# Designing a minibinder against a bacterial MoaD/ThiS family protein

Target sequence: MKITLKLFASLAVHLPAEARSSHKVDLDVDPGTTVLDVIRRQGVPEALCAIVLIDGVWVARPDRATRAMSEGQVLAVWPPVAGG

Starting binder: SGVDREKYREFLRKLRPLYRELLRERDSDRMAEILRRIAREARKAGPEVGDEMDLIVDSYLYAKALYEQMGMSPEEFERYVSAAKRKIGRFDQ

Here is the predicted structure of the unmutated complex.
Amino acid sequence: MKITLKLFASLAVHLPAEARSSHKVDLDVDPGTTVLDVIRRQGVPEALCAIVLIDGVWVARPDRATRAMSEGQVLAVWPPVAGG
Amino acid sequence: SGVDREKYREFLRKLRPLYRELLRERDSDRMAEILRRIAREARKAGPEVGDEMDLIVDSYLYAKALYEQMGMSPEEFERYVSAAKRKIGRFDQ
Repeated sequence: MKITLKLFASLAVHLPAEARSSHKVDLDVDPGTTVLDVIRRQGVPEALCAIVLIDGVWVARPDRATRAMSEGQVLAVWPPVAGG
Repeated sequence: SGVDREKYREFLRKLRPLYRELLRERDSDRMAEILRRIAREARKAGPEVGDEMDLIVDSYLYAKALYEQMGMSPEEFERYVSAAKRKIGRFDQ
């Protein structure tokens, strides 16, 4: 299934170089892939994922390991620290 | 440019009622829904307009998450809301 991953601010270094200016990459993932699975696959340290949204909806940290992605969803991740 | 003039005019035509709806809306969840509709229409006009509108929507969703979950003040959230409305309003000129 296909999803879009968006990584903002300092997290963009975990995207392919050509995707960093757009802050997004399209991924093919297996059914049942969780939010945390995607974060780990991209090499993003879990401690740096302060805000996680699926299609604009907050995913609390305890839920990330069990929250499965669905076809066409957008996973957006921001690091800690407002403004920076 | 990646913008088709006819598709861009169609986007502006569809944007106007959605922008009026956005200006009257006070609920943060309903604002997010309206913004997503605007972004979908922008994507139809082309990748450049679509990417620009996506960034406006993403900035709003970031602020909404900080406001609802991480203690952003109502005053600071309102600055993000106003900025989104101003940026979108520039398309309506």

Every structure and binding outcome here comes from a computed prediction, not a measurement.

## The acidic patch and the packing surface of helix 3

Binder Asp51 forms a salt bridge with target Lys24. Binder Asp58 pairs with target Lys6 and rests on Phe8, while binder Leu61 lies against target Gly56. Is the target predicted to be bound less tightly after D51H+D58N+L61Q?

Yes, far less tightly, and no reliable complex emerges. Removing two charges that pair with lysines is a likely cause, though the three substitutions cannot be separated. The starting design remains the current lead.

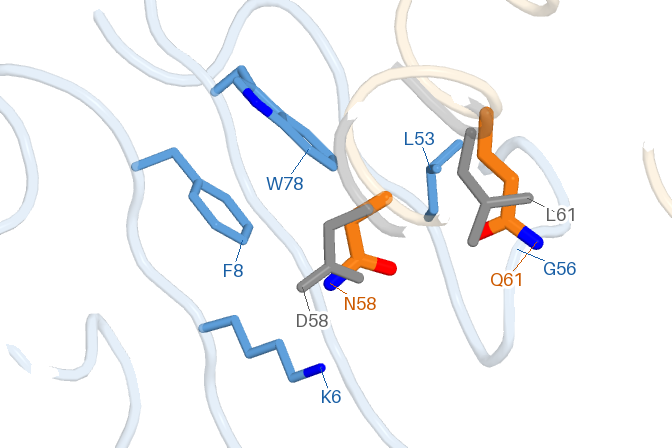
D58N+L61Q near target Lys6, Phe8 and Gly56, with old side chains gray, new ones orange and target residues blue. In every panel, a dashed line is a polar contact in that particular model; only those that persist from model to model count as bonds in the text.

Binder Ala65 sits against target Ile51 and Trp58. Does A65K weaken or strengthen the modelled association?

It weakens it greatly, leaving the binder without a dependable placement. A long, charged lysine probably cannot fit where a methyl group meets two hydrophobic side chains.

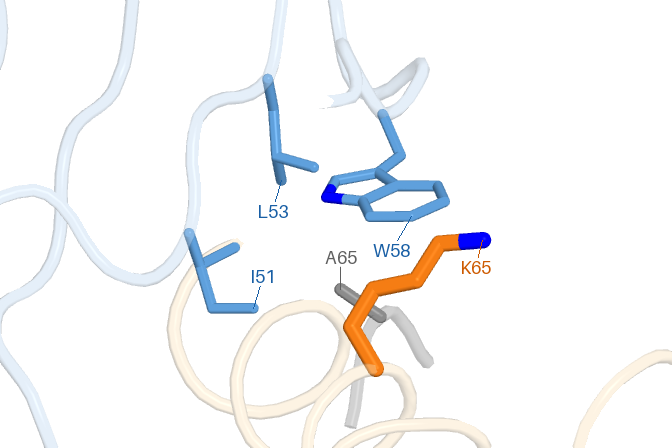
A65K beside target Ile51, Leu53 and Trp58.

Binder Asp54 grazes target Lys6 and Lys24, and binder Tyr62 lies across target Ile51 and Trp78. Is the D54H+Y62L mutant predicted to be a stronger binder than the current lead?

No, much weaker, with no convincing binding mode. Leucine may be a poor replacement for a broad aromatic ring, but the lost charge could also matter.

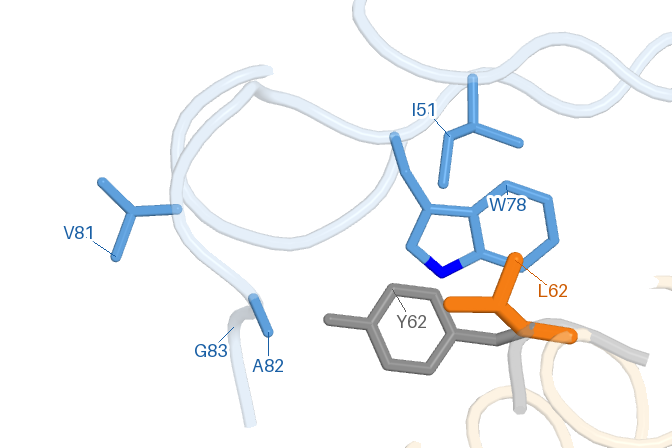
Y62L near target Ile51, Trp78 and Val81.

Binder Arg36 hydrogen-bonds to the backbone of target Asp55. Binder Asp58 engages target Lys6 and Phe8, and binder Leu61 covers target Gly56. Is R36V+D58E+L61E deleterious to predicted binding?

Yes, severely, and the docking becomes uncertain. Valine's side chain cannot donate a hydrogen bond, Glu58 lengthens an acid, and Glu61 brings charge into a packing contact. Any of these could contribute.

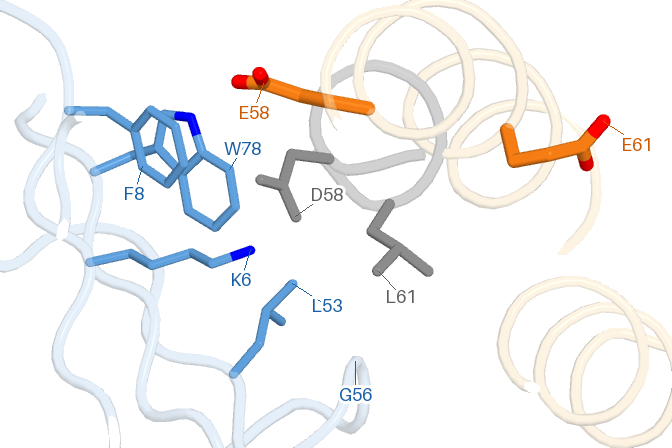
D58E+L61E overlaid on the earlier design's pose, near target Lys6, Phe8 and Gly56.

## Helix 2 and the neighbouring face of helix 3

Binder Arg36 reaches from helix 2 to the backbone of target Asp55. Is there any predicted binding benefit from R36K?

Yes, a predicted benefit, and this mutant becomes the current lead. Lysine keeps both the positive charge and the backbone hydrogen bond, so the contacts do not explain the gain.

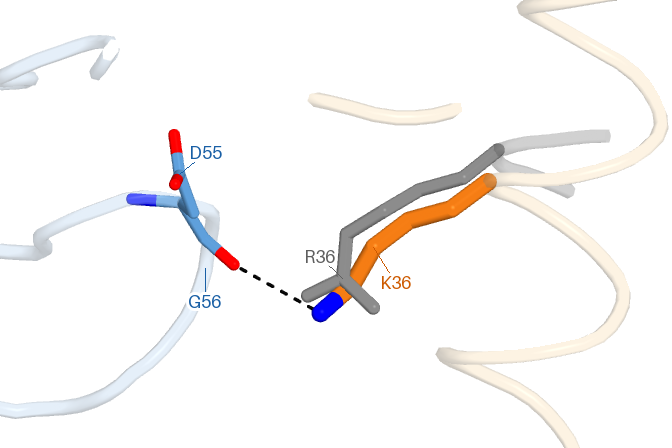
R36K beside target Asp55 and Gly56.

Binder Lys36 now holds the backbone of target Asp55, while binder Asp58 still meets target Lys6 and Phe8. After K36R+D58I, does the modelled binder bind more or less avidly?

Far less avidly, it seems, and it finds no trustworthy position. Restoring arginine reverses a favorable substitution, and isoleucine cannot pair with target Lys6. Both may play a part.

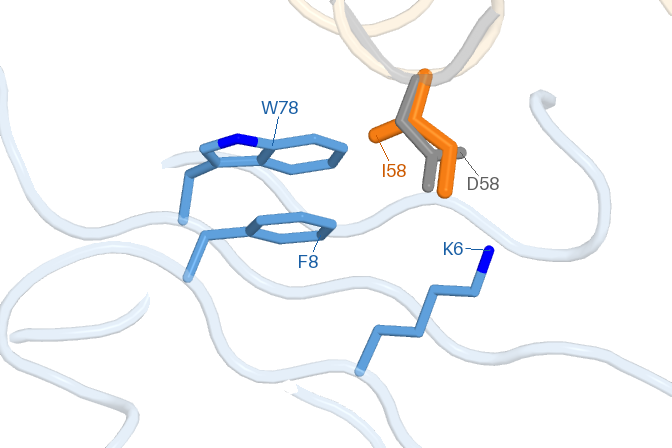
D58I overlaid on the earlier design's pose, near target Lys6, Phe8 and Trp78.

## The surface around target Ile51 and Trp58

In the current lead, binder Tyr62 contacts target Ile51 and Trp78, and binder Ala65 touches target Trp58. Is the target expected to be bound less tightly after Y62L+A65R?

Yes, much less tightly, with no well-defined complex. The mutant plausibly loses ring packing at one position while crowding a charge into the other.

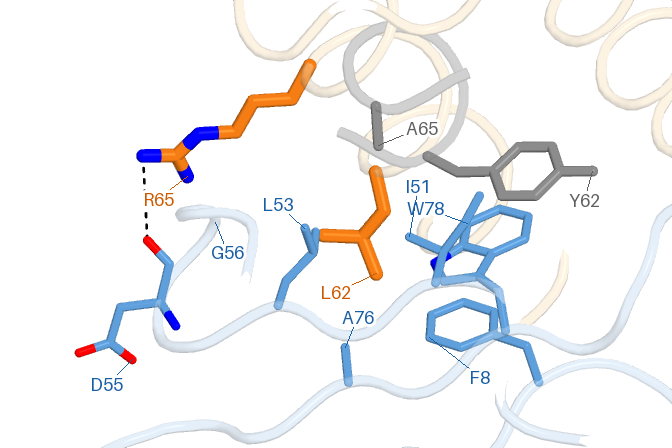
Y62L+A65R among target Phe8, Ile51, Leu53 and Trp78.

Binder Ala65 presents only a methyl group to target Trp58. Does A65Q weaken or strengthen the computed association?

It weakens it sharply, and no credible arrangement is found. Neutral glutamine fails as lysine does, which suggests that bulk or polarity is enough to spoil this contact.

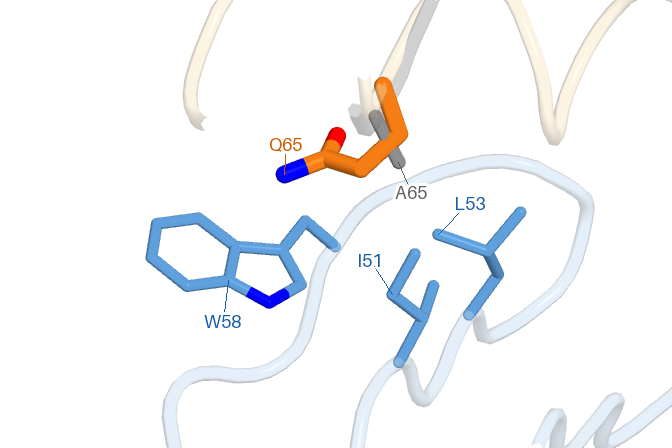
A65Q beside target Ile51, Leu53 and Trp58.

Binder Glu6, on helix 1, has no lasting contact with the target. Binder Gln69 leans on target Trp58, and binder Met70 on target Ile51 and Trp58. Is E6R+Q69H+M70V predicted to give a stronger binder than the current lead?

Yes, stronger, and all three substitutions are carried forward. Binder His69 and Val70 both rest on target Trp58, while binder Arg6 makes no consistent contact. A histidine ring may suit the flat indole, but no substitution can be credited alone.

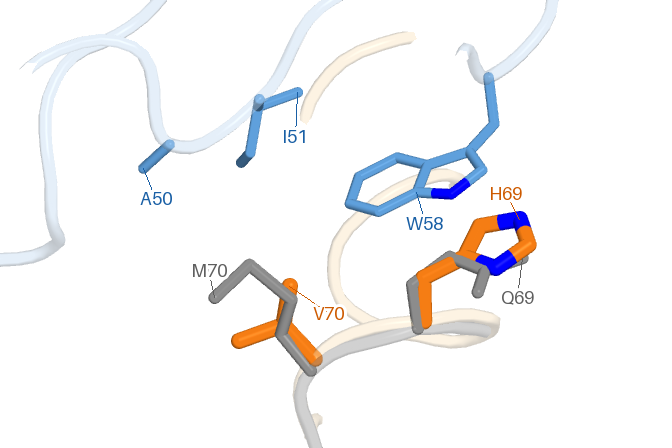
Q69H+M70V near target Ala50, Ile51 and Trp58.

Binder Asp54 now forms a salt bridge with target Lys6. Binder Tyr62 covers target Ile51 and Trp78, and binder Leu66 meets target Ile51 and Val81. Is D54W+Y62F+L66Y deleterious to modelled binding?

Yes, strongly. Binder Phe62 and Tyr66 keep the old partners, and Phe62 also reaches target Val81. However, binder Trp54 only brushes target Lys6, and binder Ala65 and Val70 lose their packing against target Trp58. The lost salt bridge, or extra bulk propping the helix away, could explain the drop.

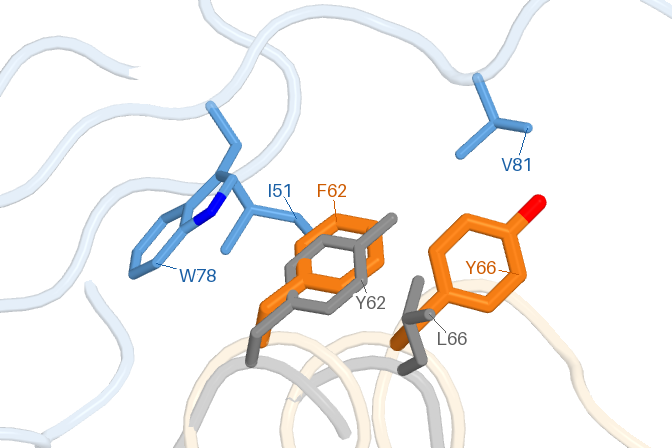
Y62F+L66Y against target Ile51, Trp78 and Val81.

## The target's Asp55 loop and the length of helix 3

Binder Arg26 lies in a loop with no stable target contact, and binder Lys36 hydrogen-bonds to the backbone of target Asp55. Is any binding benefit expected from R26E+K36L?

Yes, a predicted benefit, and the pair joins the current lead. Binder Glu26 has no regular partner, binder Leu36 only skims target Asp55, and binder Val70 loosens from target Trp58. These contacts do not account for the gain, but the hydrogen bond appears dispensable.

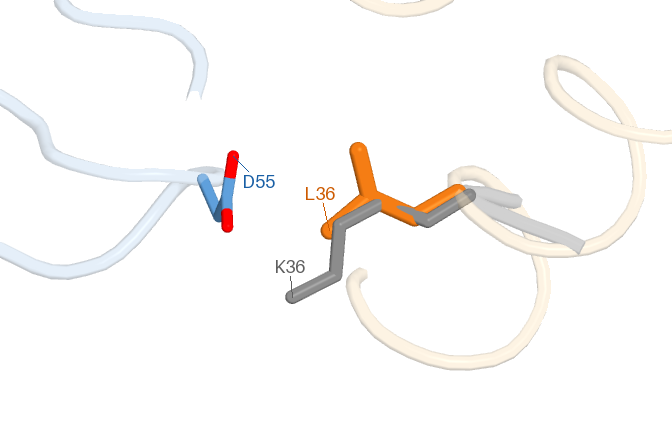
K36L beside target Asp55.

Binder Asp51 pairs with target Lys24, binder Asp58 meets target Lys6 and Phe8, and binder Tyr62 spans target Ile51 and Trp78. After D51N+D58E+Y62R, is the target predicted to be bound more or less avidly?

Far less avidly, it seems, and the binder shifts. Its Glu58 keeps both partners and adds target Trp78, but its Asn51 touches target Ser22 in place of Lys24, and its Arg62 loses target Ile51. A lost salt bridge and poorer hydrophobic packing probably outweigh the additions.

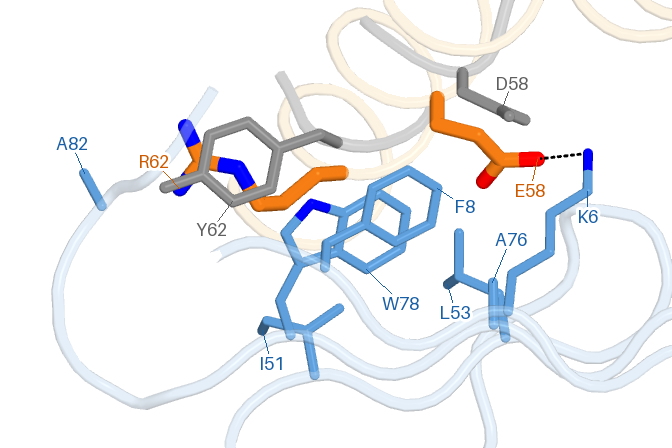
D58E+Y62R among target Lys6, Phe8, Ile51 and Trp78.

Binder Leu66 rests on target Ile51 and Val81, while binder Val70 now hardly reaches target Ile51 and Trp58. Will the modelled target be bound less tightly after L66A+V70M?

No, about equally tightly, so the current lead stays. Binder Ala66 only grazes target Ile51, but binder Met70 settles against it. The longer side chain may compensate for the shorter one a turn away.

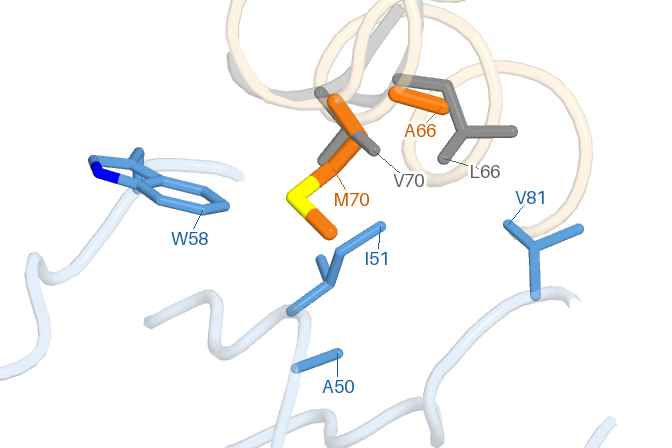
L66A+V70M near target Ile51, Trp58 and Val81.

Binder Leu36 lightly touches target Asp55, and binder Asp58 engages target Lys6 and Phe8. Does L36A+D58G weaken or strengthen the predicted association?

It weakens it greatly. Binder Ala36 has no steady partner, and binder Gly58 merely brushes target Trp78. Binder Leu55 gains target Phe8 and His23, and binder Val70 regains target Trp58, but binder Leu61 leaves target Gly56. The new packing apparently cannot replace the salt bridge, and glycine may also destabilize the helix.

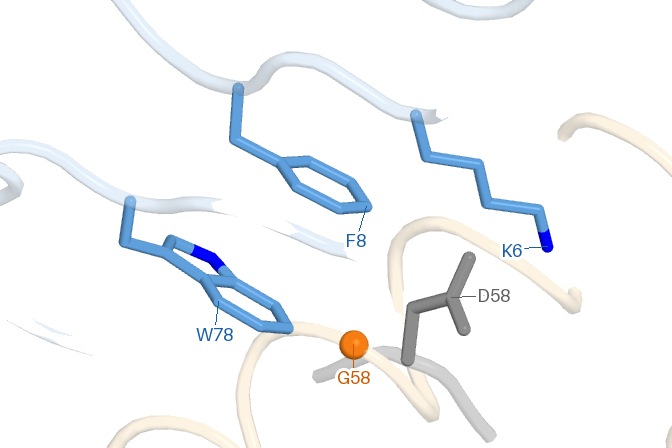
D58G near target Lys6, Phe8 and Trp78.

Binder Asp54 pairs with target Lys6. Binder Tyr62 and Ala65 share target Ile51, and touch target Trp78 and Trp58 respectively. Is the D54Y+Y62V+A65V mutant computed to be a stronger binder than the current lead?

No, far weaker, with no reliable placement. It gives up a salt bridge and the ring at position 62, and adds two branched valines that helices tend to disfavor. Any of these might be responsible.

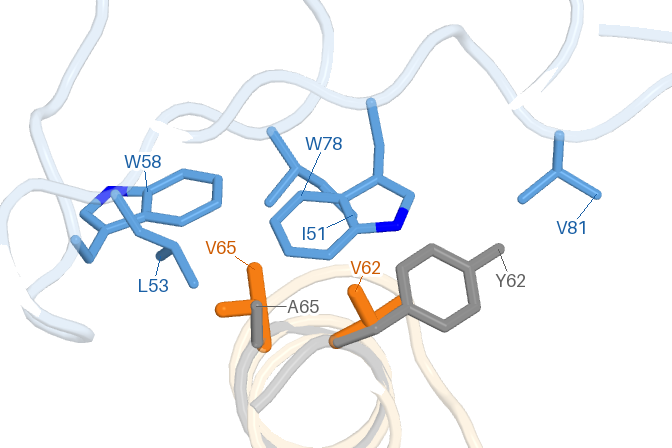
Y62V+A65V overlaid on the earlier design's pose, near target Ile51, Trp58 and Trp78.

## From target Lys6 across to Trp58

Binder Asp58 combines a salt bridge to target Lys6 with packing against target Phe8. Is D58S deleterious to predicted binding?

Yes, severely. Serine still touches the phenylalanine but loses the salt bridge. As a lone substitution, this is the clearest sign that the negative charge matters here.

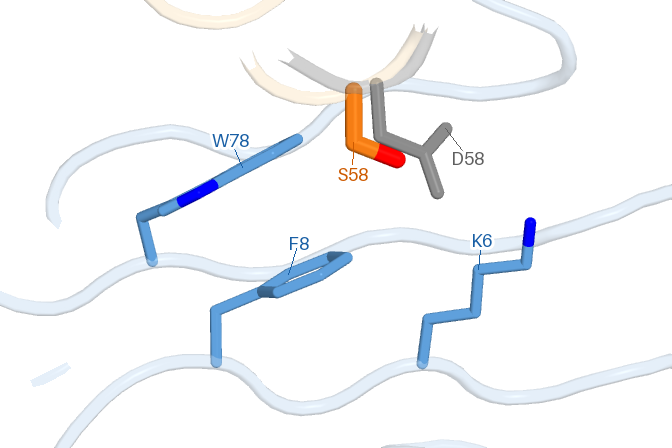
D58S near target Lys6, Phe8 and Trp78.

Binder Asp54 pairs with target Lys6, binder Leu61 covers target Gly56, and binder Lys64 has no persistent contact. Is there any computed binding benefit from D54E+L61E+K64Y?

None; it is a large predicted liability. Binder Glu54 bridges both target Lys6 and Lys24, binder Val70 returns to target Trp58, and binder Tyr64 finds no steady partner. Binder Glu61, however, scarcely touches target Leu53 and Gly56. Trading leucine's packing for a charge may cost more than the extra salt bridge earns.

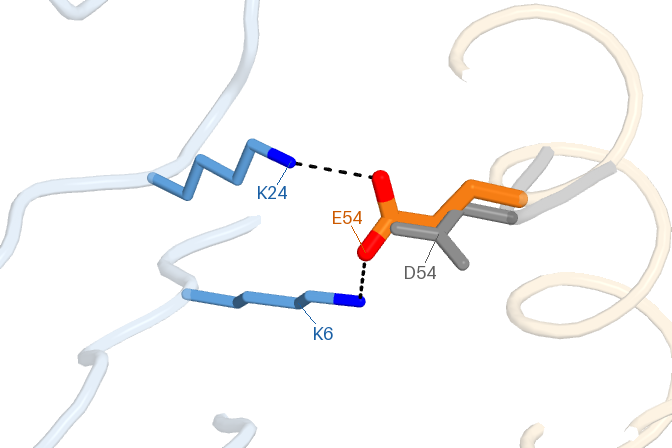
D54E beside target Lys6 and Lys24.

Binder Ala65 nestles against target Ile51 and Trp58. After A65F, does the modelled binder bind more or less avidly?

Much less avidly, it seems. Phenylalanine keeps both partners, but binder Leu66 loses target Ile51. Since hydrophobic, polar and charged replacements all fare badly, size is the likeliest problem.

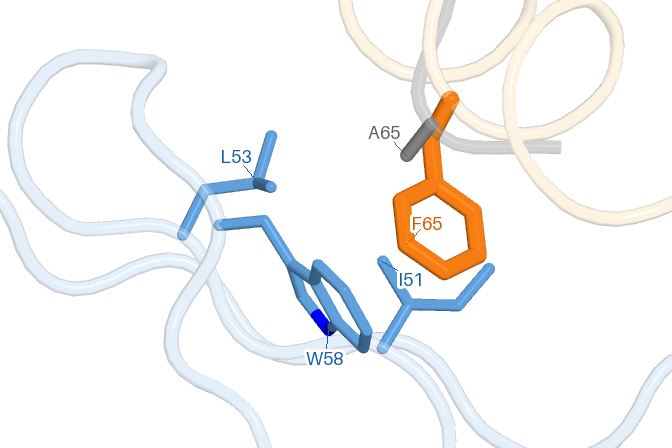
A65F beside target Ile51, Leu53 and Trp58.

## The whole interface

The best design carries E6R+R26E+R36L+Q69H+M70V and is predicted to bind far better than the start, with a confidently modelled interface.

Final binder: SGVDRRKYREFLRKLRPLYRELLREEDSDRMAEILLRIAREARKAGPEVGDEMDLIVDSYLYAKALYEHVGMSPEEFERYVSAAKRKIGRFDQ

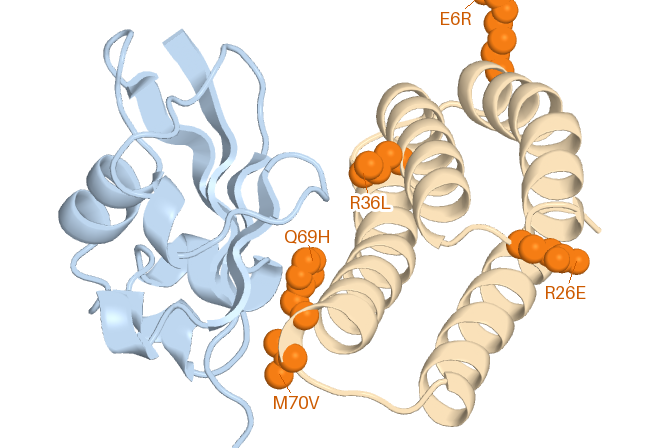
The final complex, with the target pale blue, the binder pale orange and side chains that differ from the start as orange spheres.

The predictions favor a binder whose helix 3 offers an acidic stretch followed by a hydrophobic one. Binder Asp51 pairs with target Lys24, and binder Asp54 and Asp58 with target Lys6. The evidence is strongest for Asp58, which also lies against target Phe8.

Further along, they favor leucine at binder position 61 over target Gly56, tyrosine at 62 against target Ile51 and Trp78, and a small alanine at 65 against target Ile51 and Trp58. Of these three, only position 65 is tested alone. Binder Leu66 and His69 extend the packing, and positions 66 and 70 seem able to trade bulk. Binder position 36 does not appear to need a hydrogen bond.

The predictions chiefly disfavor removing the acid at binder position 58 or enlarging Ala65. On the less direct evidence of combined substitutions, they also argue against neutralizing the binder's Asp51 or Asp54, making its Leu61 polar, or replacing its Tyr62.